Biochemist: The site on this DUF6916 domain-containing protein from Actinomycetota poses a mixed chemical problem: its strands expose hydrophobic side chains and polar backbone groups, with charged residues nearby. A helical minibinder of 63 residues has to cover the former while satisfying the rest.

The target reads: MTLDLATAAAADFTPHLETPFTASMPAGDDFRLTLVDVCRGAGGPTREQFTLTFAGGPNPPVRQRILRLDHESLGGLDLFLVPIGPGVDGRQRYEAVFA

The starting binder reads: SLDGIDFEKARKLVRENGSKWEKRIVERAERLVEAIKEGENKELSPNAILAYKAALEIVKELQ

Predicted complex (target, then binder):
């Protein structure tokens, strides 16, 4: 069953912290990302707001774009990811915002 | 269509009046528009569409 991103909540992702996702795009090699953070925002007028942070991928990072992420439990997700620079462990970080 | 936000104005509005979260949302919406202009994707993911719509609401509320 594929998660519906239009109604997704932070709780749909927190069980999958520290698990791998395979990122792919039409022109390029697949790469591994690990979900390393689920951060809840201050809230919005109509829905829960949160961010997902992924770590991994190539150096230099892939530019901001929609990536297909495949996960053993969550299935296929098309997420707009923005590179936000390397984290403390040196791995590139990408953020998806749900608002 | 995703051409409804004047990002120069939006950046000023959130700089002057926006929360840390509101600034982030507007910044990410601008990044989405930049990616579309670069020809990366014509079809949008749901999280991108929701973030862009949230940015429109923020600009509307802060005007």
């Amino acid at each position: 069953m594929t998660l519906d991103l239009a109604t997704a909540a932070a709780a749909d992702f927190t069980p999958h912290l520290e698990t791998p996702f395979t990122a792919s795009m039409p022109a390029g090699d697949d790469f591994r990302l690990t979900l390393v953070d689920v951060c809840r925002g201050a809230g919005g007028p109509t829905r829960e707001q949160f961010t997902l942070t992924f770590a991994g991928g190539p150096n230099p990072p892939v530019r901001q774009r929609i990536l297909r992420l495949d996960h053993e439990s969550l299935g296929g997700l098309d997420l707009f990811l923005v590179p936000i620079g390397p984290g403390v462990d040196g791995r590139q970080r990408y953020e998806a915002v749900f608002a | 269509s995703l051409d409804g936000i004047d990002f120069e104005k939006a950046r000023k509005l959130v700089r002057e009046n926006g929360s840390k979260w509101e600034k982030r949302i507007v910044e990410r919406a601008e990044r989405l528009v930049e990616a579309i202009k670069e020809g990366e994707n014509k079809e949008l993911s749901p999280n991108a569409i929701l973030a862009y719509k949230a940015a429109l609401e923020i600009v509307k509320e802060l005007q």

How do they fit together?

Structural biologist: Every structure and outcome here comes from computation, with nothing measured. The binder's second helix crosses the strands, from Trp21 near target Thr51 to Ala35 on target Phe80. A loop passes target Arg65 and Ile66, and the third helix runs toward target Ala99.

Biochemist: True or false: the binder mutations E34K/N47K/L50F leave predicted binding about equal to the start?

Structural biologist: False; it is worse, and no reliable pose emerges. Binder Glu34 originally hydrogen-bonds to target Gln64, Asn47 to the backbone of target Phe80 and Val97, and Leu50 touches target Ala6. Lysine cannot both donate and accept hydrogen bonds as an amide does, which may matter at 47.

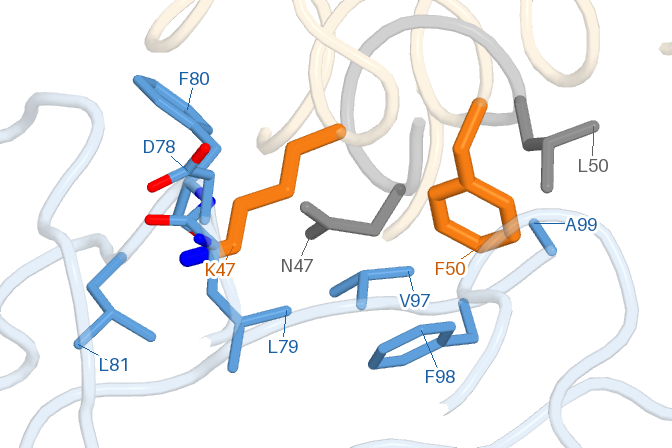
N47K and L50F overlaid on the earlier pose near target Phe80 and Val97, with old side chains gray, new ones orange and target residues blue. Throughout, dashed lines are the polar contacts of just the one model drawn; a bond that most other predictions lack is treated as absent in the text.

Biochemist: I wonder whether W21H/P46F/L50V holds the target more firmly.

Structural biologist: No, less firmly by prediction, with no dependable placement. Binder Trp21 covers target Gly41, Gln49, Phe50, Thr51 and Val97, and the smaller, more polar histidine may cover them poorly. The Pro46 and Leu50 contacts with target Leu5 and Ala6 are also at stake.

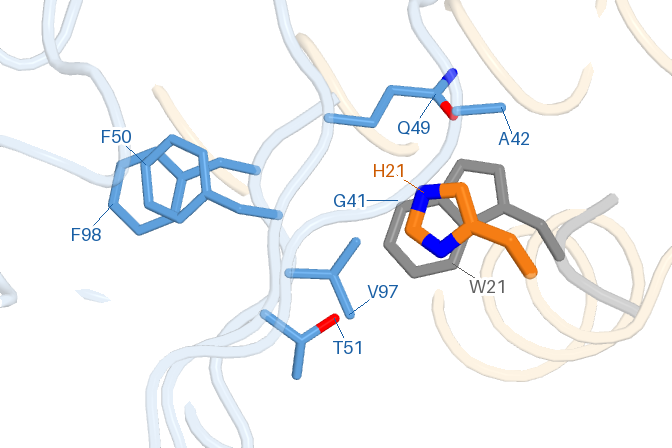
W21H beside target Gln49, Phe50 and Thr51.

Biochemist: Would A35L/P46L strengthen the grip?

Structural biologist: No, the modelled grip weakens and the pose is uncertain. Binder Ala35 sits against target Gln64 and Phe80, possibly leaving no room for leucine. Losing Pro46 at the start of the third helix could also contribute.

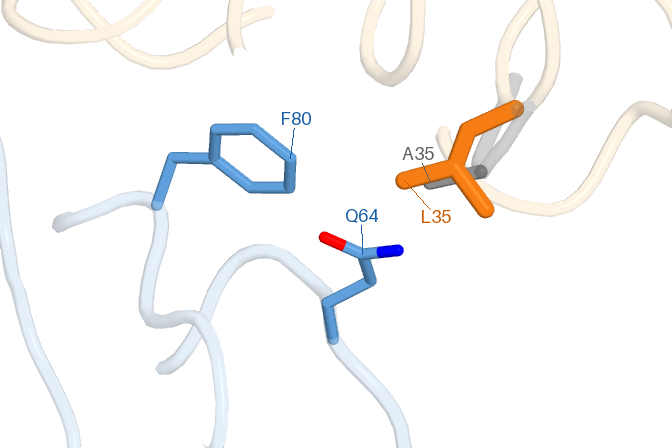
A35L beside target Gln64 and Phe80.

Biochemist: Does binding survive R24E/R31Y/L44M intact?

Structural biologist: No, it is predicted to weaken, without a trustworthy complex. Binder Arg24 forms a salt bridge with target Glu95, so glutamate would bring like charges together. Tyrosine also replaces Arg31, which hydrogen-bonds to target Gln64, while Leu44 only grazes target Ile66.

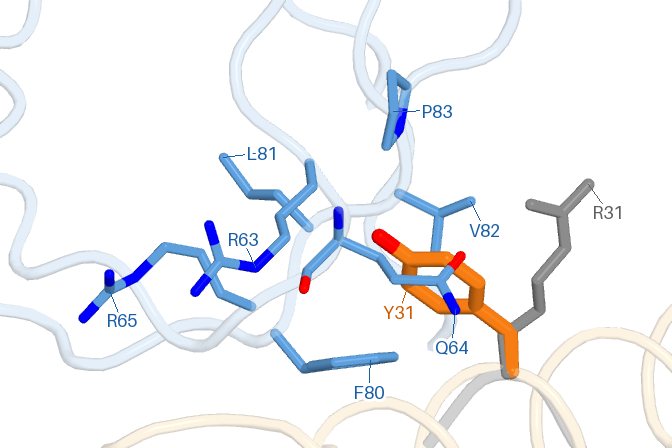
R31Y overlaid on the earlier pose near target Gln64 and Val82.

Biochemist: Would E40I/N47Q count as affinity maturation?

Structural biologist: Yes, predicted affinity rises greatly, making this the current lead. Binder Gln47 keeps the hydrogen bonds to the backbone of target Phe80 and Val97, and its extra methylene comes with added packing on target Leu5 and Phe80. Ile40 gives up salt bridges with target Arg63 and Arg65 but packs against both. Better burial may outweigh the lost charge pairs, though neither mutation is isolated.

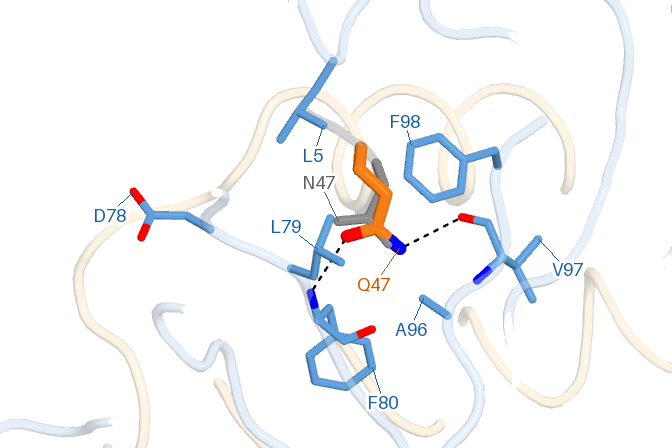
N47Q among target Leu79, Phe80, Val97 and Phe98.

Biochemist: True or false: R24H/L32I/E43Q/Q47L and the current lead bind about equally?

Structural biologist: False; predicted binding is far worse, with no settled pose. Leucine's side chain cannot make the hydrogen bonds of binder Gln47, and histidine is a poor substitute for Arg24 opposite target Glu95. Leu32's fit on target Phe80 may change too; Glu43 is peripheral.

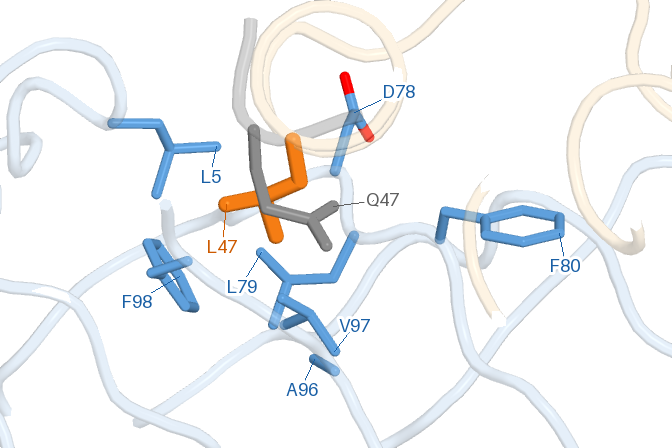
Q47L overlaid on the earlier pose near target Phe80 and Val97.

Biochemist: Is the target held more firmly with R28V/L32V/A51N?

Structural biologist: No, less firmly in the model. Binder Val28 still touches target Val97 but loses arginine's contacts with target Val82 and Glu95. Val32 stays on target Phe80, and Asn51 gains a hydrogen bond to the backbone of target Val97. That gain apparently does not cover the losses, which include Gln47's contact with target Leu5.

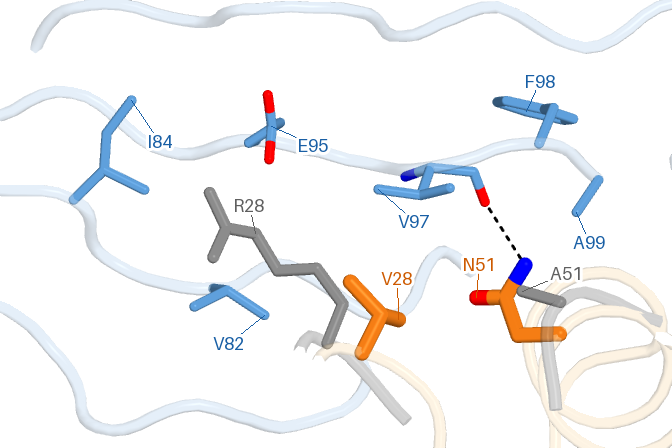
R28V and A51N near target Val82, Glu95 and Val97.

Biochemist: Would W21M/R28S/L50Q tighten the grip?

Structural biologist: Yes, computed binding strengthens, and this becomes the current lead. Binder Met21 covers the same patch as tryptophan, minus the hydrogen bond to target Gln49. Gln50 adds hydrogen bonds to target Arg47 and the backbone of target Ala6. Ser28 drops the salt bridge to target Glu95, so that loss alone is unlikely to explain the previous candidate. Binder Arg24 now also packs on target Glu95 and hydrogen-bonds to target Thr51.

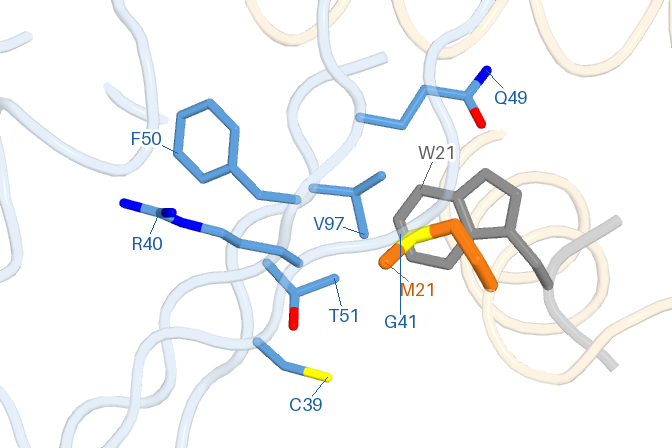
W21M beside target Gly41, Gln49, Phe50 and Thr51.

Biochemist: Does binding come through M21K/N41V/E43A/A51Q intact?

Structural biologist: No, it weakens in the prediction. Binder Lys21 retains only target Gly41 from methionine's patch, perhaps because its charge resists burial. Val41 trades asparagine's hydrogen bond to the backbone of target Ile66 for contact with target Phe80. Gln51 reaches target Val97, and Ala43 remains marginal.

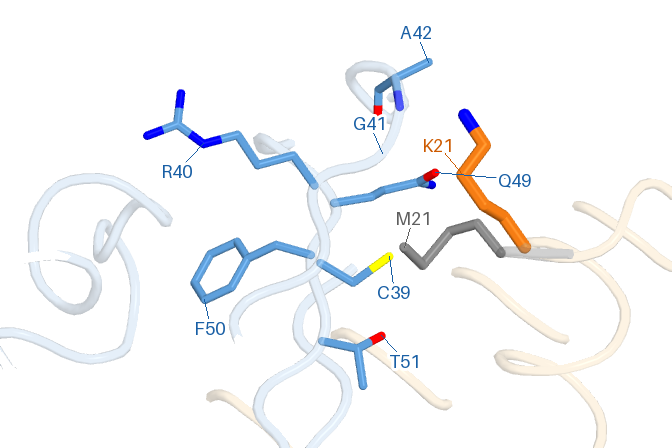
M21K near target Gly41, Gln49 and Thr51.

Biochemist: Is M21Y/S28V/S45F an affinity-maturing change?

Structural biologist: No, predicted affinity erodes sharply. Binder Tyr21 hydrogen-bonds to the backbone of target Phe50 and Phe98, but both it and Arg24 lose target Thr51. Val28 adds contact with target Phe80, and Phe45 swaps serine's hydrogen bond to the backbone of target Asp78 for packing there and on target Ile66. Uncovering that threonine may hurt, but the contacts hardly explain so large a fall.

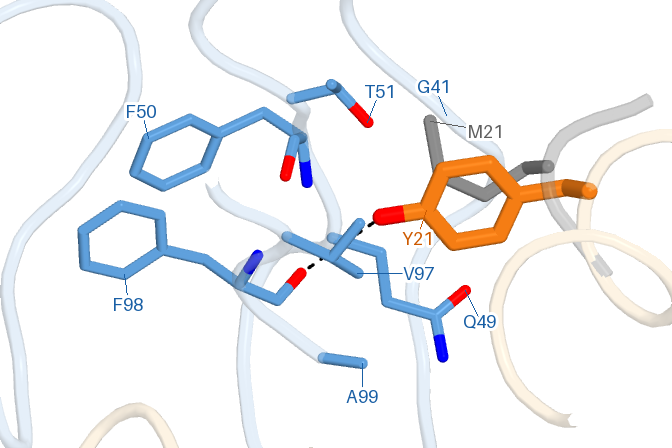
M21Y near target Phe50, Thr51 and Phe98.

Biochemist: True or false: R31L/N41Q/E43D/Q50V binds about as well as the current lead?

Structural biologist: False; it is expected to bind worse. Binder Leu31 preserves packing and has a backbone hydrogen bond to target Gln64, but lacks arginine's side-chain one. Gln41 and Val50 also lose hydrogen bonds, Ala35 loses target Gln64 and Phe80, and Asp43 changes little. Several small losses may add up.

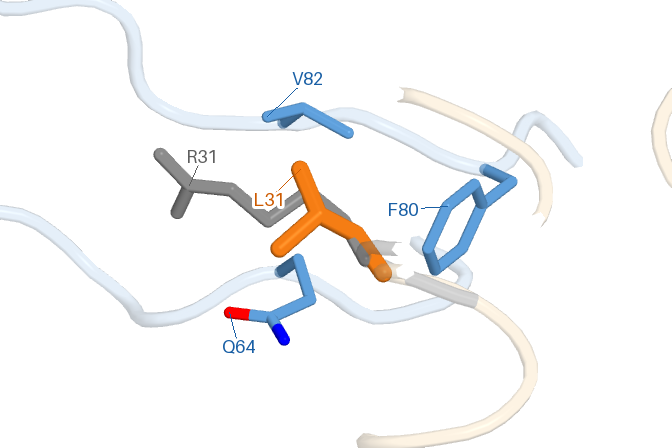
R31L against target Gln64, Phe80 and Val82.

Biochemist: I'm curious whether K42E/Q50L/A51L gives a firmer hold.

Structural biologist: No, the predicted hold is about as firm, so the current lead stays. Binder Glu42 makes a salt bridge with target Arg65 where lysine had no steady contact, and Leu51 packs on target Val97. Leu50 loses glutamine's hydrogen bonds, and Asn41 leaves target Ile66. The gains and losses may cancel.

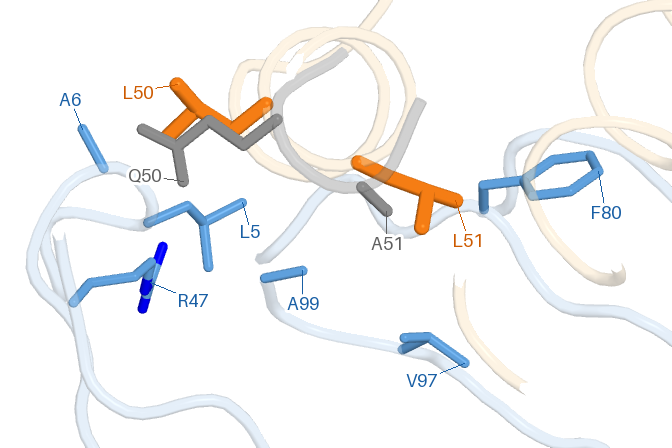
Q50L and A51L near target Ala6, Arg47 and Val97.

Biochemist: Would L32Q/E34P/Q47L strengthen binding?

Structural biologist: No, the computed grip is much weaker and no convincing pose appears. Binder Gln32 puts a polar group where leucine meets target Phe80, proline at 34 probably disrupts the helix, and Leu47 removes the amide that bonds to the target backbone. Any could be responsible.

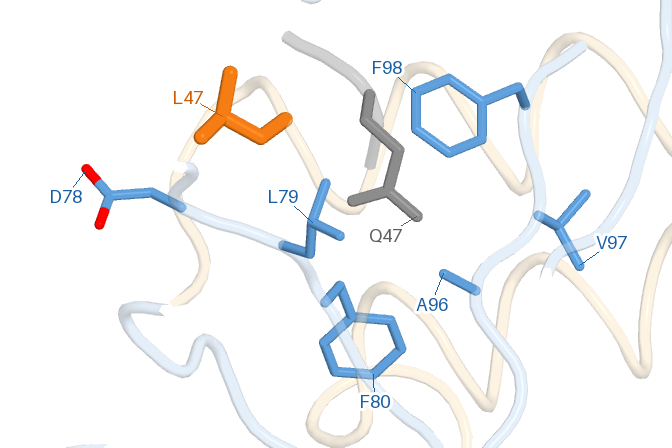
Q47L overlaid on the earlier pose near target Leu79, Phe80 and Val97.

Biochemist: Does binding survive Q47L/Q50I/A54L?

Structural biologist: No, it falls steeply in the prediction, leaving the pose unresolved. Both binder glutamines lose their hydrogen-bonding groups, and Leu54 adds bulk where alanine touches target Ala99. Every candidate carrying Q47L so far fares much worse, which implicates it without isolating it.

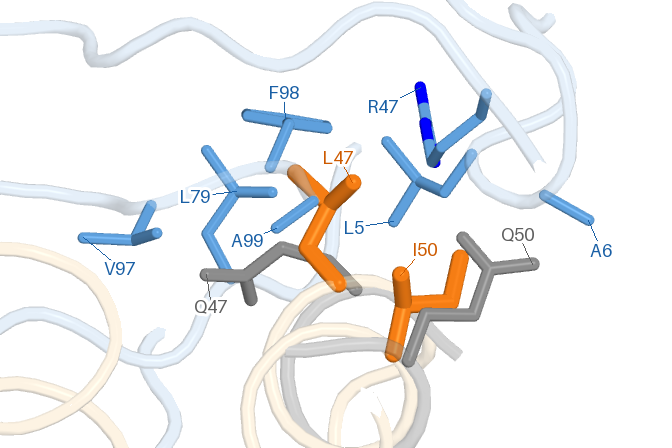
Q47L and Q50I overlaid on the earlier pose near target Ala6, Arg47 and Val97.

Biochemist: Would R24K/N41H/Q47Y/A48K mature affinity?

Structural biologist: No, predicted affinity drops heavily, with no reliable placement. Tyrosine may be too bulky for the space binder Gln47 fills, and Lys48 puts a long, charged chain where alanine meets target Phe80. Lys24 conserves the charge facing target Glu95, while His41 replaces the amide bonded to target Ile66.

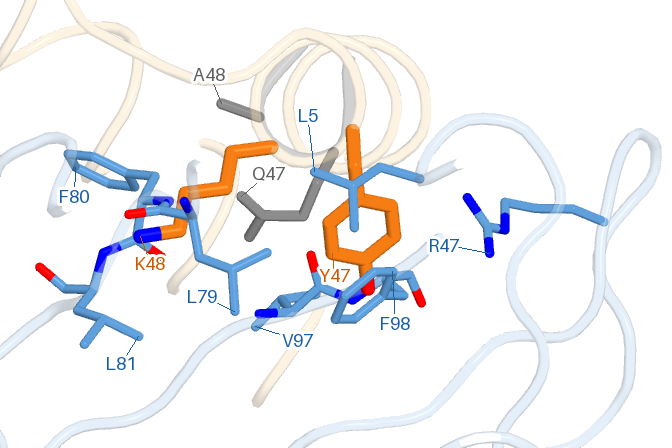
Q47Y and A48K overlaid on the earlier pose near target Phe80 and Phe98.

Biochemist: True or false: A48L/A54M matches the current lead?

Structural biologist: False; modelled binding is worse. Binder Leu48 adds target Ile66 to its Phe80 contact, and Met54 adds target Pro45 to Ala99. However, binder Met21, Ile25 and Asn41 lose packing on target Gly41, Gln49 and Ile66, respectively. The added bulk may nudge the binder out of place.

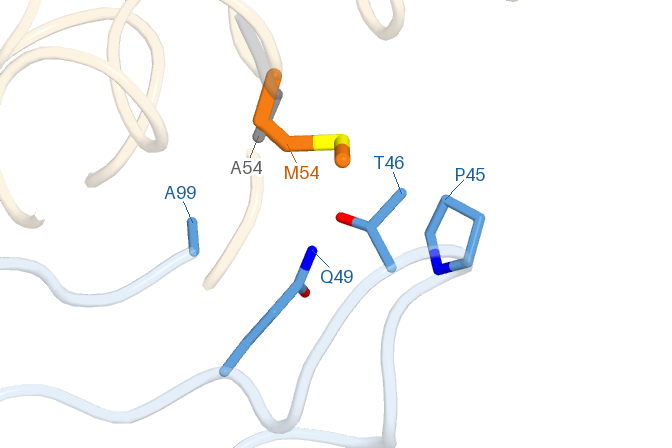
A54M near target Pro45 and Ala99.

Biochemist: Is the target bound more firmly with E22Q/R24K/N41I/S45P?

Structural biologist: Yes, more firmly by prediction, so this becomes the current lead. Binder Ile41 packs on target Ile66 and Phe80, and Pro45 on target Ile66 and Asp78, each replacing a residue that hydrogen-bonds to the target backbone. Lys24 preserves arginine's links to target Thr51 and Glu95, and position 22 still makes no steady contact. A more hydrophobic, stiffer loop is a plausible explanation.

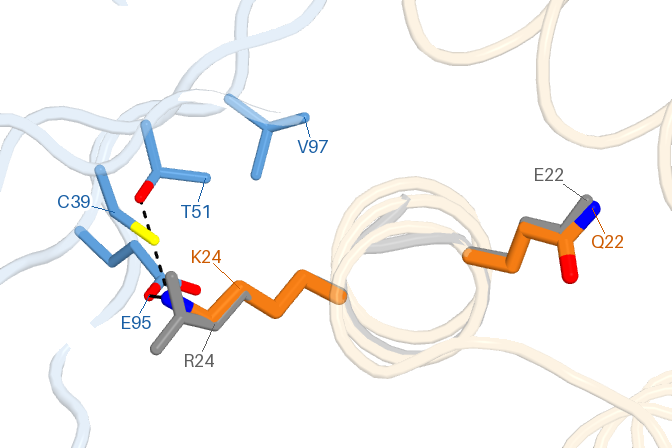
R24K and E22Q shown with target Thr51 and Glu95.

Biochemist: Would M21V/E43W/P45F/Q47N strengthen the grip?

Structural biologist: No, the predicted grip weakens greatly. Binder Asn47 touches only target Leu5, losing the hydrogen bonds to the target backbone. Val21 gains target Cys39 but loses target Phe50 and Thr51, Phe45 loses target Asp78, and Trp43 finds no steady partner. Asparagine makes those bonds in the starting design, so the accompanying mutations probably matter too.

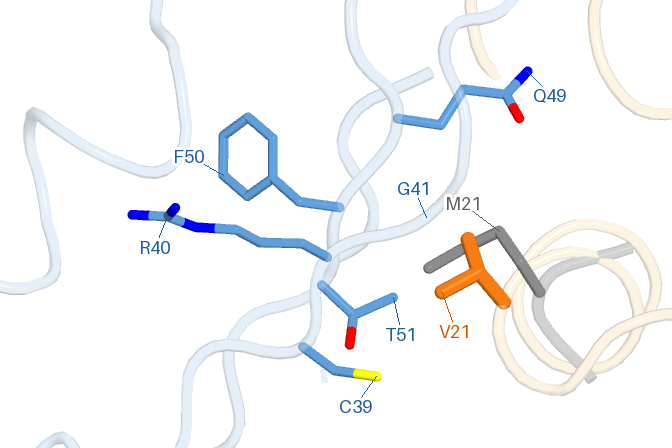
M21V near target Cys39, Gly41 and Gln49.

Biochemist: Which design is best overall?

Structural biologist: The one combining E40I/N47Q, W21M/R28S/L50Q and E22Q/R24K/N41I/S45P. It has a confidently modelled interface and is predicted to bind far better than the start.

Its sequence is: SLDGIDFEKARKLVRENGSKMQKKIVESAERLVEAIKEGIIKELPPQAIQAYKAALEIVKELQ

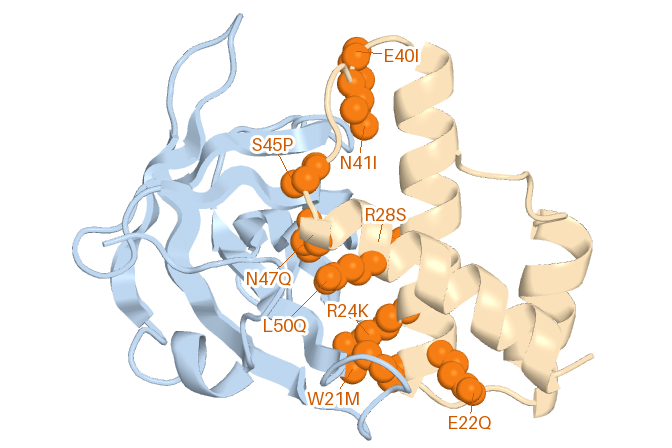
The final complex, with the target pale blue, the binder pale orange and side chains that differ from the start as orange spheres.

Biochemist: What does this target want from a binder?

Structural biologist: Mutations always come in groups here, so single-position preferences are inferences. The predictions favor glutamine at binder position 47, bonded to the backbone of target Phe80 and Val97, and methionine at 21, covering target Gln49 through Thr51. They favor a positive charge at 24 for target Glu95, arginine at 31 and glutamate at 34 beside target Gln64, and leucine at 32 on target Phe80. In the binder loop, isoleucines at 40 and 41 and proline at 45 suit the surface around target Arg65, Ile66 and Phe80. Serine suffices at 28, and glutamine at 50 adds hydrogen bonds that appear replaceable.

They disfavor leucine, tyrosine or lysine at binder position 47, lysine or valine at 21, an acid at 24, phenylalanine at 45, proline at 34, and bulky replacements for the alanines at 35, 48 and 54.